# A minibinder against a response regulator domain from candidate division MSBL1

The starting design was a 64-residue minibinder that laid its helix across a largely helical patch of the target, a response regulatory domain-containing protein from candidate division MSBL1. All structures and binding outcomes described here were computed, not measured.

Target sequence: MEAVNLRVLLVDDEPDLLKQGEIFLKMENEELEVETTTSGEEAYQMVENEDFDAIISDYILPDMDGIEILEKLREEGDDVTFIIFTGRDSEEMEKKSLESGADKFLKKGRSPKTLYKKIVEEITASTE

Starting binder: MKIYKAYVKRDGKRYLATYDGRVLEVFNLKTKRYARFPPMLVRILALVMTMYAEPGEVIDISAN

Modelled complex:
């Protein structure tokens, strides 16, 4: 079987967290093509103009929030795998995310390995 | 004392990183000189090495 590199977009307003996420995602699956941005508006434009297999976004971003990106994509009929990955969680945020069409809601925590392993598992399961 | 090791690829160059739980040293395999990585990357590499490498094992990390 020919390898198909999965393209993922990682969205977070903290550049250090983007670098960490990129390295951890590749540790879990070296074949991933990881792109990053600190801007929700840029993330939305990238998804509109390119084919991504998954988007991993913080819930709140300074410009266009991750939840806003998700809602716009789903309104447009785009079913791209969308994972909300946030340092703030509440039952309300989780409920809103899932009702808006997120495939997964994950809280940032102490063990990056465990969290990024779960993310990669979701990405690979959703694209097959 | 646990010593962690990794081959690190960064910007087309290869390094041997060693971490003893306190100090991460990065050795450029081509120039045979120690290199200095940004502090943020040093912290990330130390974290990855302690989470993925067993003592005596050498793992590969892409840090481009």
């Amino acid at each position: 079987m020919e390898a198909v590199n999965l393209r993922v977009l990682l969205v977070d307003d903290e550049p250090d967290l983007l670098k960490q996420g990129e390295i951890f995602l590749k540790m879990e699956n070296e074949e991933l093509e990881v792109e990053t941005t600190t801007s929700g508006e840029e993330a939305y434009q990238m998804v509109e103009n390119e084919d991504f297999d998954a988007i991993i976004s913080d819930y709140i971003l300074p410009d266009m929030d991750g939840i806003e990106i998700l809602e716009k994509l789903r309104e447009e009929g785009d079913d791209v795998t969308f994972i909300i990955f946030t340092g703030r969680d509440s039952e309300e945020m989780e409920k809103k995310s899932l009702e808006s069409g997120a495939d997964k809601f994950l809280k940032k925590g102490r063990s990056p390995k465990t969290l990024y392993k779960k993310i990669v598992e979701e990405i690979t399961a959703s694209t097959e | 004392m646990k010593i962690y090791k990794a081959y690190v690829k960064r910007d087309g160059k290869r390094y041997l990183a060693t971490y003893d739980g306190r100090v991460l040293e990065v050795f450029n395999l081509k120039t045979k000189r120690y290199a200095r990585f940004p502090p943020m990357l040093v912290r990330i590499l130390a974290l990855v090495m302690t989470m993925y490498a067993e003592p005596g094992e050498v793992i590969d990390i892409s840090a481009n």

Along the binder's helix, Met40 and Ile44 covered the target's Asp16, Lys19, Gln20 and Ile23. Leu47, Val48, Met51 and Tyr52 gathered around the target's Phe24, with the latter two reaching its Lys113. Near the binder's C-terminus, Ile61 met the target's Met27, and Asn64 hydrogen-bonded to its Lys19.

Each mutant was made from, and compared with, the best design so far, called the template. All edited residues belong to the binder.

## Mutant 1

The edits were Leu41 to Val, Ile59 to Leu and Asn64 to Asp. Leu41 and Ile59 grazed the target's Ile23 and Met27, respectively, while Asn64's backbone bonded to its Lys19. Predicted affinity decreased, and the starting design remained the template. The mutant could not be placed reliably, leaving the cause unclear.

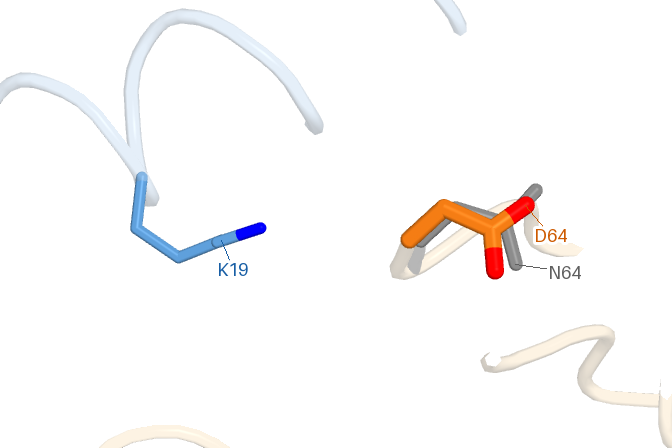
Asn64 to Asp beside the target's Lys19, with the old side chain gray, the new one orange and target residues blue. In every panel, a dashed line is a polar contact in that particular model; the text follows the consensus of the predictions, so the two can differ.

## Mutant 2

Val48 to His and Ile61 to Thr came with Ser62 to Asn and Ala63 to Leu. Val48 lay against the target's Phe24 and Met27, and Ile61 against Met27; the other two skirted its Lys19, Ile23 and Lys26. Predicted affinity decreased sharply. No dependable complex emerged, but polar side chains probably suited this hydrophobic patch poorly.

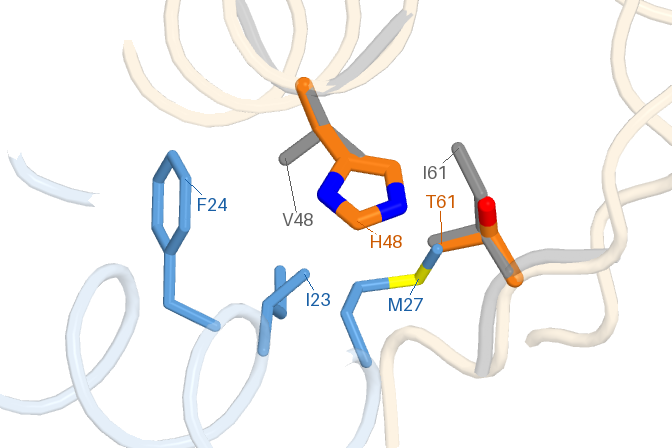
Val48 to His and Ile61 to Thr, overlaid on the template's pose, with the target's Ile23, Phe24 and Met27.

## Mutant 3

The single edit was Met51 to Gln. Methionine touched the target's Phe24, Pro112 and Lys113, bonding to Lys113 through its own backbone. Predicted affinity was essentially unchanged, and the template stayed. Glutamine lost Pro112 but added a hydrogen bond to Lys113's backbone, perhaps an even trade.

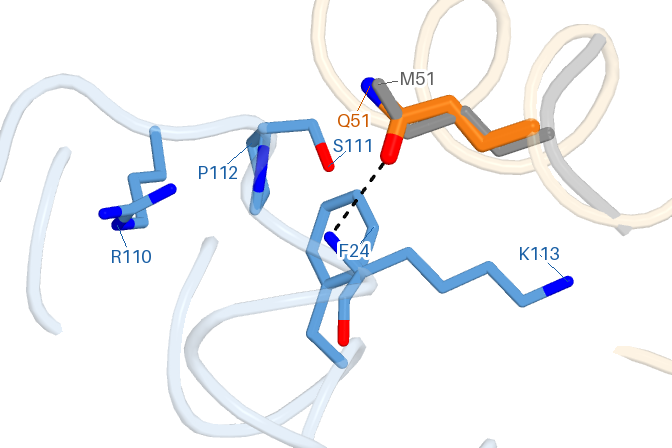
Met51 to Gln among the target's Phe24, Pro112 and Lys113.

## Mutant 4

This mutant combined Arg43 to Lys, Ile61 to Phe and Asn64 to Glu. The original residues respectively brushed the target's Asp16, rested on its Met27 and bonded to its Lys19. A large decrease in predicted affinity followed. The binding mode was uncertain, though a ring may have fitted poorly in isoleucine's place.

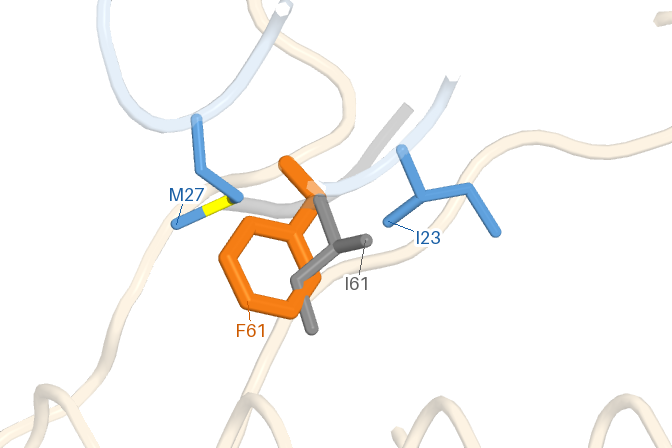
Ile61 to Phe, overlaid on the template's pose, near the target's Ile23 and Met27.

## Mutant 5

Glu25 to Thr and Met40 to Phe accompanied Met51 to Gln. Glu25 had no lasting target contact, Met40 covered the target's Asp16 and Lys19, and Met51 met its Phe24, Pro112 and Lys113. Predicted affinity increased, making this the template.

Phe40 kept methionine's partners, while Gln51 engaged only Lys113, again with the added hydrogen bond. Since Gln51 alone had been neutral, a broad ring against Lys19's aliphatic stem was a plausible explanation, though Thr25 could have contributed indirectly.

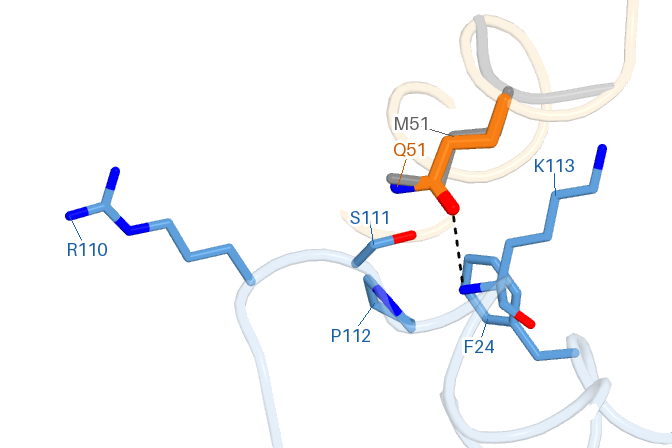
Met51 to Gln with the target's Phe24, Pro112 and Lys113.

## Mutant 6

The edits were Phe40 to Asn, Ile44 to Glu, Gln51 to Asn and Tyr52 to Phe. Phe40 and Ile44 spanned the target's Asp16, Lys19, Gln20 and Ile23, and Gln51 held its Lys113. Tyr52 touched the target's Phe24, Met27 and Lys113 and hydrogen-bonded to its Glu28.

Predicted affinity decreased steeply, and no trustworthy pose was found. Lost hydrophobic surface, a shorter amide and the missing tyrosine hydroxyl could each have mattered.

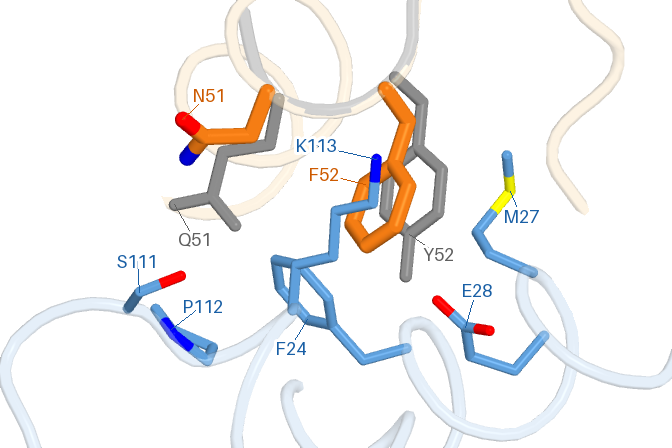
Tyr52 to Phe and Gln51 to Asn, overlaid on the template's pose, near the target's Phe24, Glu28 and Lys113.

## Mutant 7

Asn28 to Asp altered a strand residue with no persistent target contact. Predicted affinity held level, and the edit was not kept. Aspartate likewise made no contact, which probably explained the indifference.

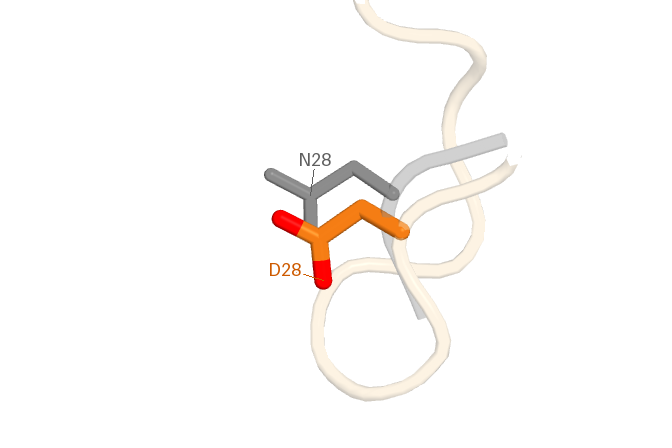
Asn28 to Asp, with no target residue near enough to draw.

## Mutant 8

Phe40 to Tyr, Arg43 to Asp, Ile44 to Glu and Ile59 to Leu were made together. Phe40 and Ile44 covered the target from Asp16 to Ile23, while Arg43 and Ile59 skimmed its Asp16 and Met27, respectively. Predicted affinity decreased greatly. No pose was convincing, but the new carboxylates may have been repelled by the target's Asp16 or ill suited to its Ile23.

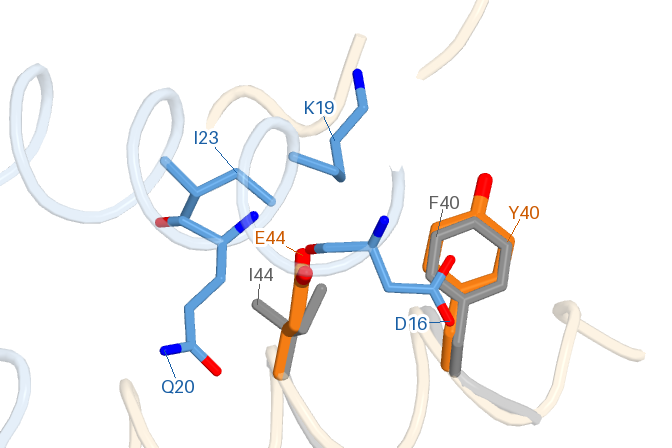
Ile44 to Glu and Phe40 to Tyr, overlaid on the template's pose, with the target's Asp16, Lys19, Gln20 and Ile23.

## Mutant 9

Here the edits were Gln51 to Lys, Tyr52 to Gln and Ile59 to Leu. Gln51 bonded to the target's Lys113, Tyr52 bridged its Phe24, Met27, Glu28 and Lys113, and Ile59 grazed its Met27. There was a large decrease in predicted affinity, without a reliable structure. Removing the ring and placing a positive charge beside the target's Lys113 were both plausible costs.

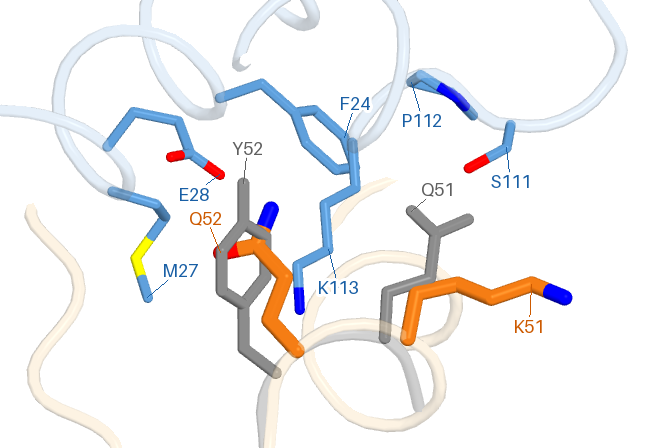
Tyr52 to Gln and Gln51 to Lys, overlaid on the template's pose, near the target's Phe24, Glu28 and Lys113.

## Mutant 10

Leu47 to Glu was joined by Ala63 to Ile and Asn64 to Asp. Leu47 touched the target's Phe24, Ala63 brushed its Lys19 and Ile23, and Asn64 bonded to its Lys19. Predicted affinity stayed about the same, so the template was retained.

Glu47 still met Phe24 and gained a hydrogen bond to the target's Gln20. Ile63 leaned on Lys19 and took over the backbone bond from position 64, where aspartate only grazed the target's Lys19 and Glu22. These gains and losses may have balanced.

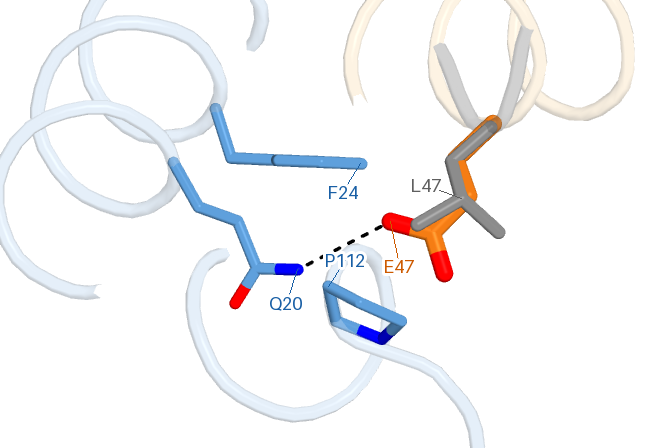
Leu47 to Glu with the target's Gln20, Phe24 and Pro112.

## Mutant 11

The edits were Phe40 to Met, Leu41 to Phe and Ile59 to Leu. Phe40 covered the target's Asp16 and Lys19; the others lightly touched its Ile23 and Met27. Predicted affinity decreased, and the pose was unresolved. Losing the ring at 40 may have hurt, although every mutant carrying Leu59 had also declined.

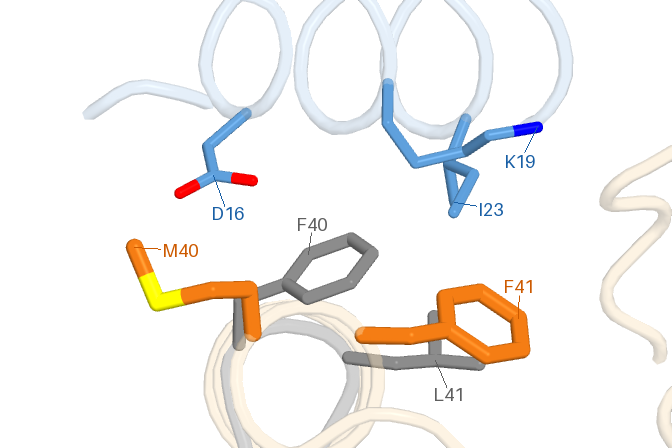
Phe40 to Met and Leu41 to Phe near the target's Asp16, Lys19 and Ile23.

## Mutant 12

This mutant carried Lys5 to Arg, Met49 to Leu and Ser62 to Asp. Only Ser62 reached the target, brushing Ile23. Predicted affinity increased, and all three edits entered the template. Asp62 formed a salt bridge with the target's Lys26. That pairing was the likeliest cause, since Arg5 and Leu49 made no steady contact, but it was not tested alone.

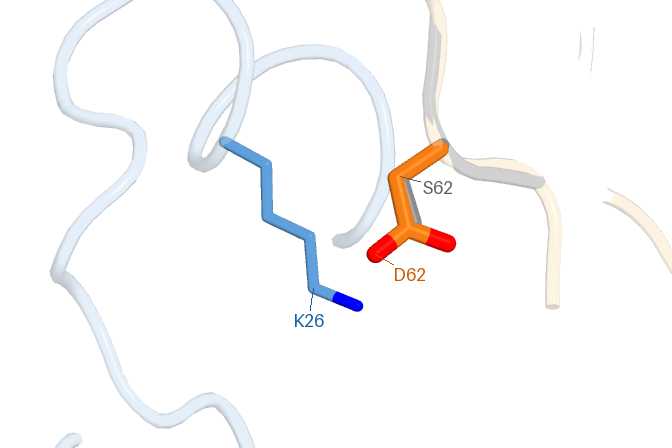
Ser62 to Asp beside the target's Lys26.

## Mutant 13

Arg10 to Tyr changed a strand residue that did not engage the target. Predicted affinity increased, and the mutant became the template. Tyr10 made no lasting contact either, although the binder's Ala63 now settled against the target's Ile23. The contacts did not explain how the edit acted.

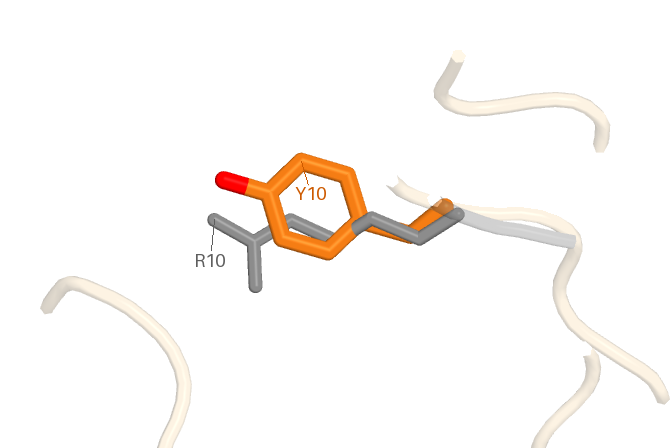
Arg10 to Tyr, with no target residue within drawing range.

## Mutant 14

Ile44 to Met was combined with Leu47 to Phe and Asp60 to Ser. Ile44 sat on the target's Lys19, Gln20 and Ile23. Leu47 now only skimmed its Gln20, Phe24 and Pro112, and Asp60 its Met27. Predicted affinity decreased markedly, with no credible pose. Position 44 may have needed isoleucine's branched shape, or Phe47 may have crowded the interface.

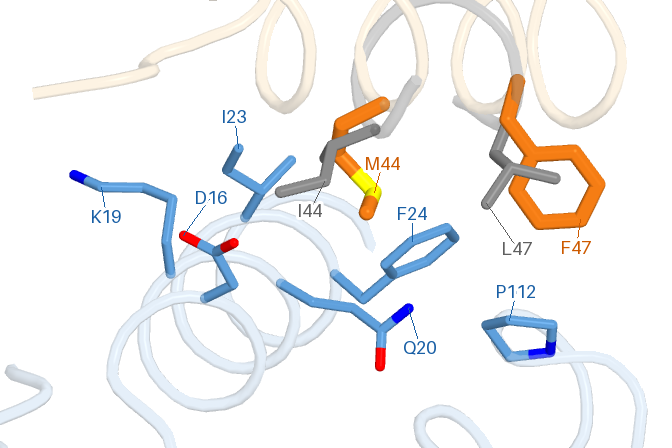
Ile44 to Met and Leu47 to Phe near the target's Lys19, Gln20, Ile23 and Phe24.

## Mutant 15

The edits were Phe40 to Met, Ile44 to Met and Ile61 to Leu. The first two positions covered the target from Asp16 to Ile23, and Ile61 lightly met its Ile23 and Met27. The decrease in predicted affinity was large, and the binder's placement was uncertain. All three replacements were hydrophobic, suggesting that shape mattered too.

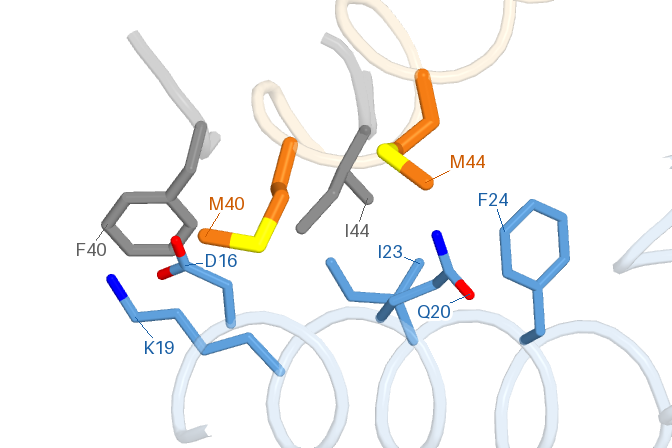
Ile44 to Met and Phe40 to Met near the target's Asp16, Lys19, Gln20 and Ile23.

## Mutant 16

Tyr7 to Arg, Asp11 to Glu and Thr31 to Ala came with Leu41 to Met. Only Leu41 touched the target, grazing Ile23. Predicted affinity increased, and this became the template. Met41 lay against the target's Lys19, while the others still made no steady contact. A flexible, unbranched chain may have reached where valine and phenylalanine could not, though none was tested alone.

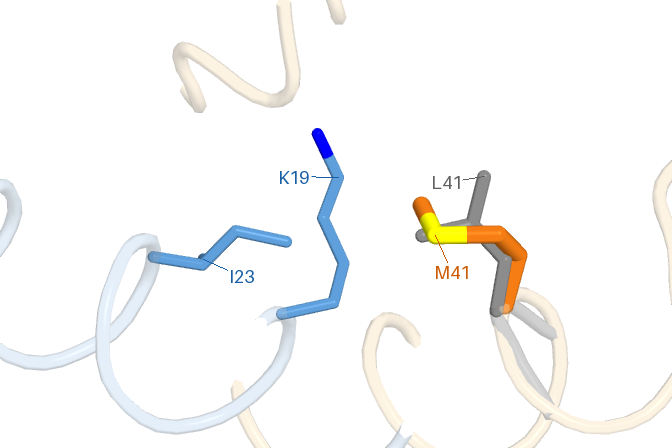
Leu41 to Met with the target's Lys19 and Ile23.

## Mutant 17

The single edit was Tyr52 to Leu. Tyrosine touched the target's Phe24, Met27 and Lys113 and hydrogen-bonded to its Glu28. Predicted affinity decreased sharply, and the template stood. Leucine kept the first three partners but lost Glu28 entirely. Together with the mutants carrying Phe52 and Gln52, this suggested a need for both ring and hydroxyl.

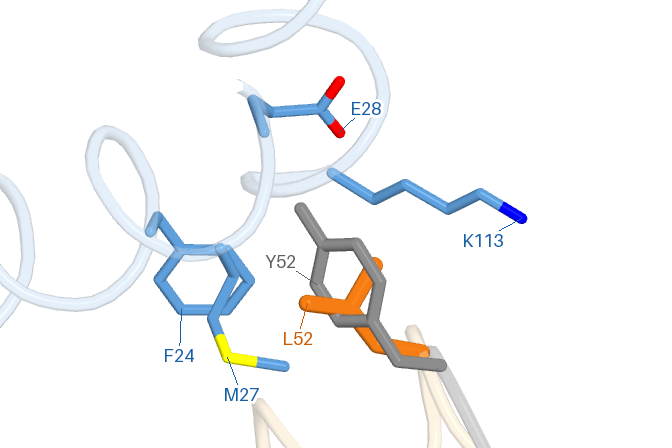
Tyr52 to Leu among the target's Phe24, Met27, Glu28 and Lys113.

## The resulting design

Mutant 16 was the best overall, carrying the edits of mutants 5, 12, 13 and 16. Its predicted affinity was far above the starting design's, and its interface was modelled with confidence.

Final binder: MKIYRARVKYEGKRYLATYDGRVLTVFNLKAKRYARFPPFMVRILALVLTQYAEPGEVIDIDAN

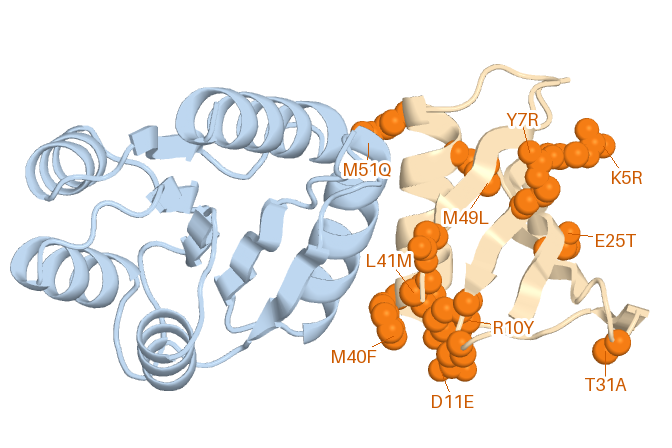
The final complex, with the target pale blue, the binder pale orange and side chains that differ from the start as orange spheres.

## What the target wanted

The predictions favored a binder helix with well-fitted hydrophobic side chains: Phe40 and Met41 around the target's Lys19, Ile44 over its Gln20 and Ile23, and Val48 against its Phe24 and Met27. Tyr52 had the clearest individual support, pairing aromatic contact with a hydrogen bond to the target's Glu28.

The margins allowed more polarity. Binder position 51 accepted methionine or glutamine beside the target's Lys113, and position 47 accepted leucine or, alongside other edits, glutamate. The backbones of the binder's Ala63 and Asn64 bonded to the target's Lys19. Asp62 accompanied a predicted gain, although its salt bridge to the target's Lys26 was not among the final model's main contacts.

The predictions argued against replacing the binder's Tyr52. More tentatively, because these edits came in groups, they disfavored polar residues at binder positions 40, 44 and 48, lysine at 51, and even conservative replacements of Ile44, Ile59 and Ile61.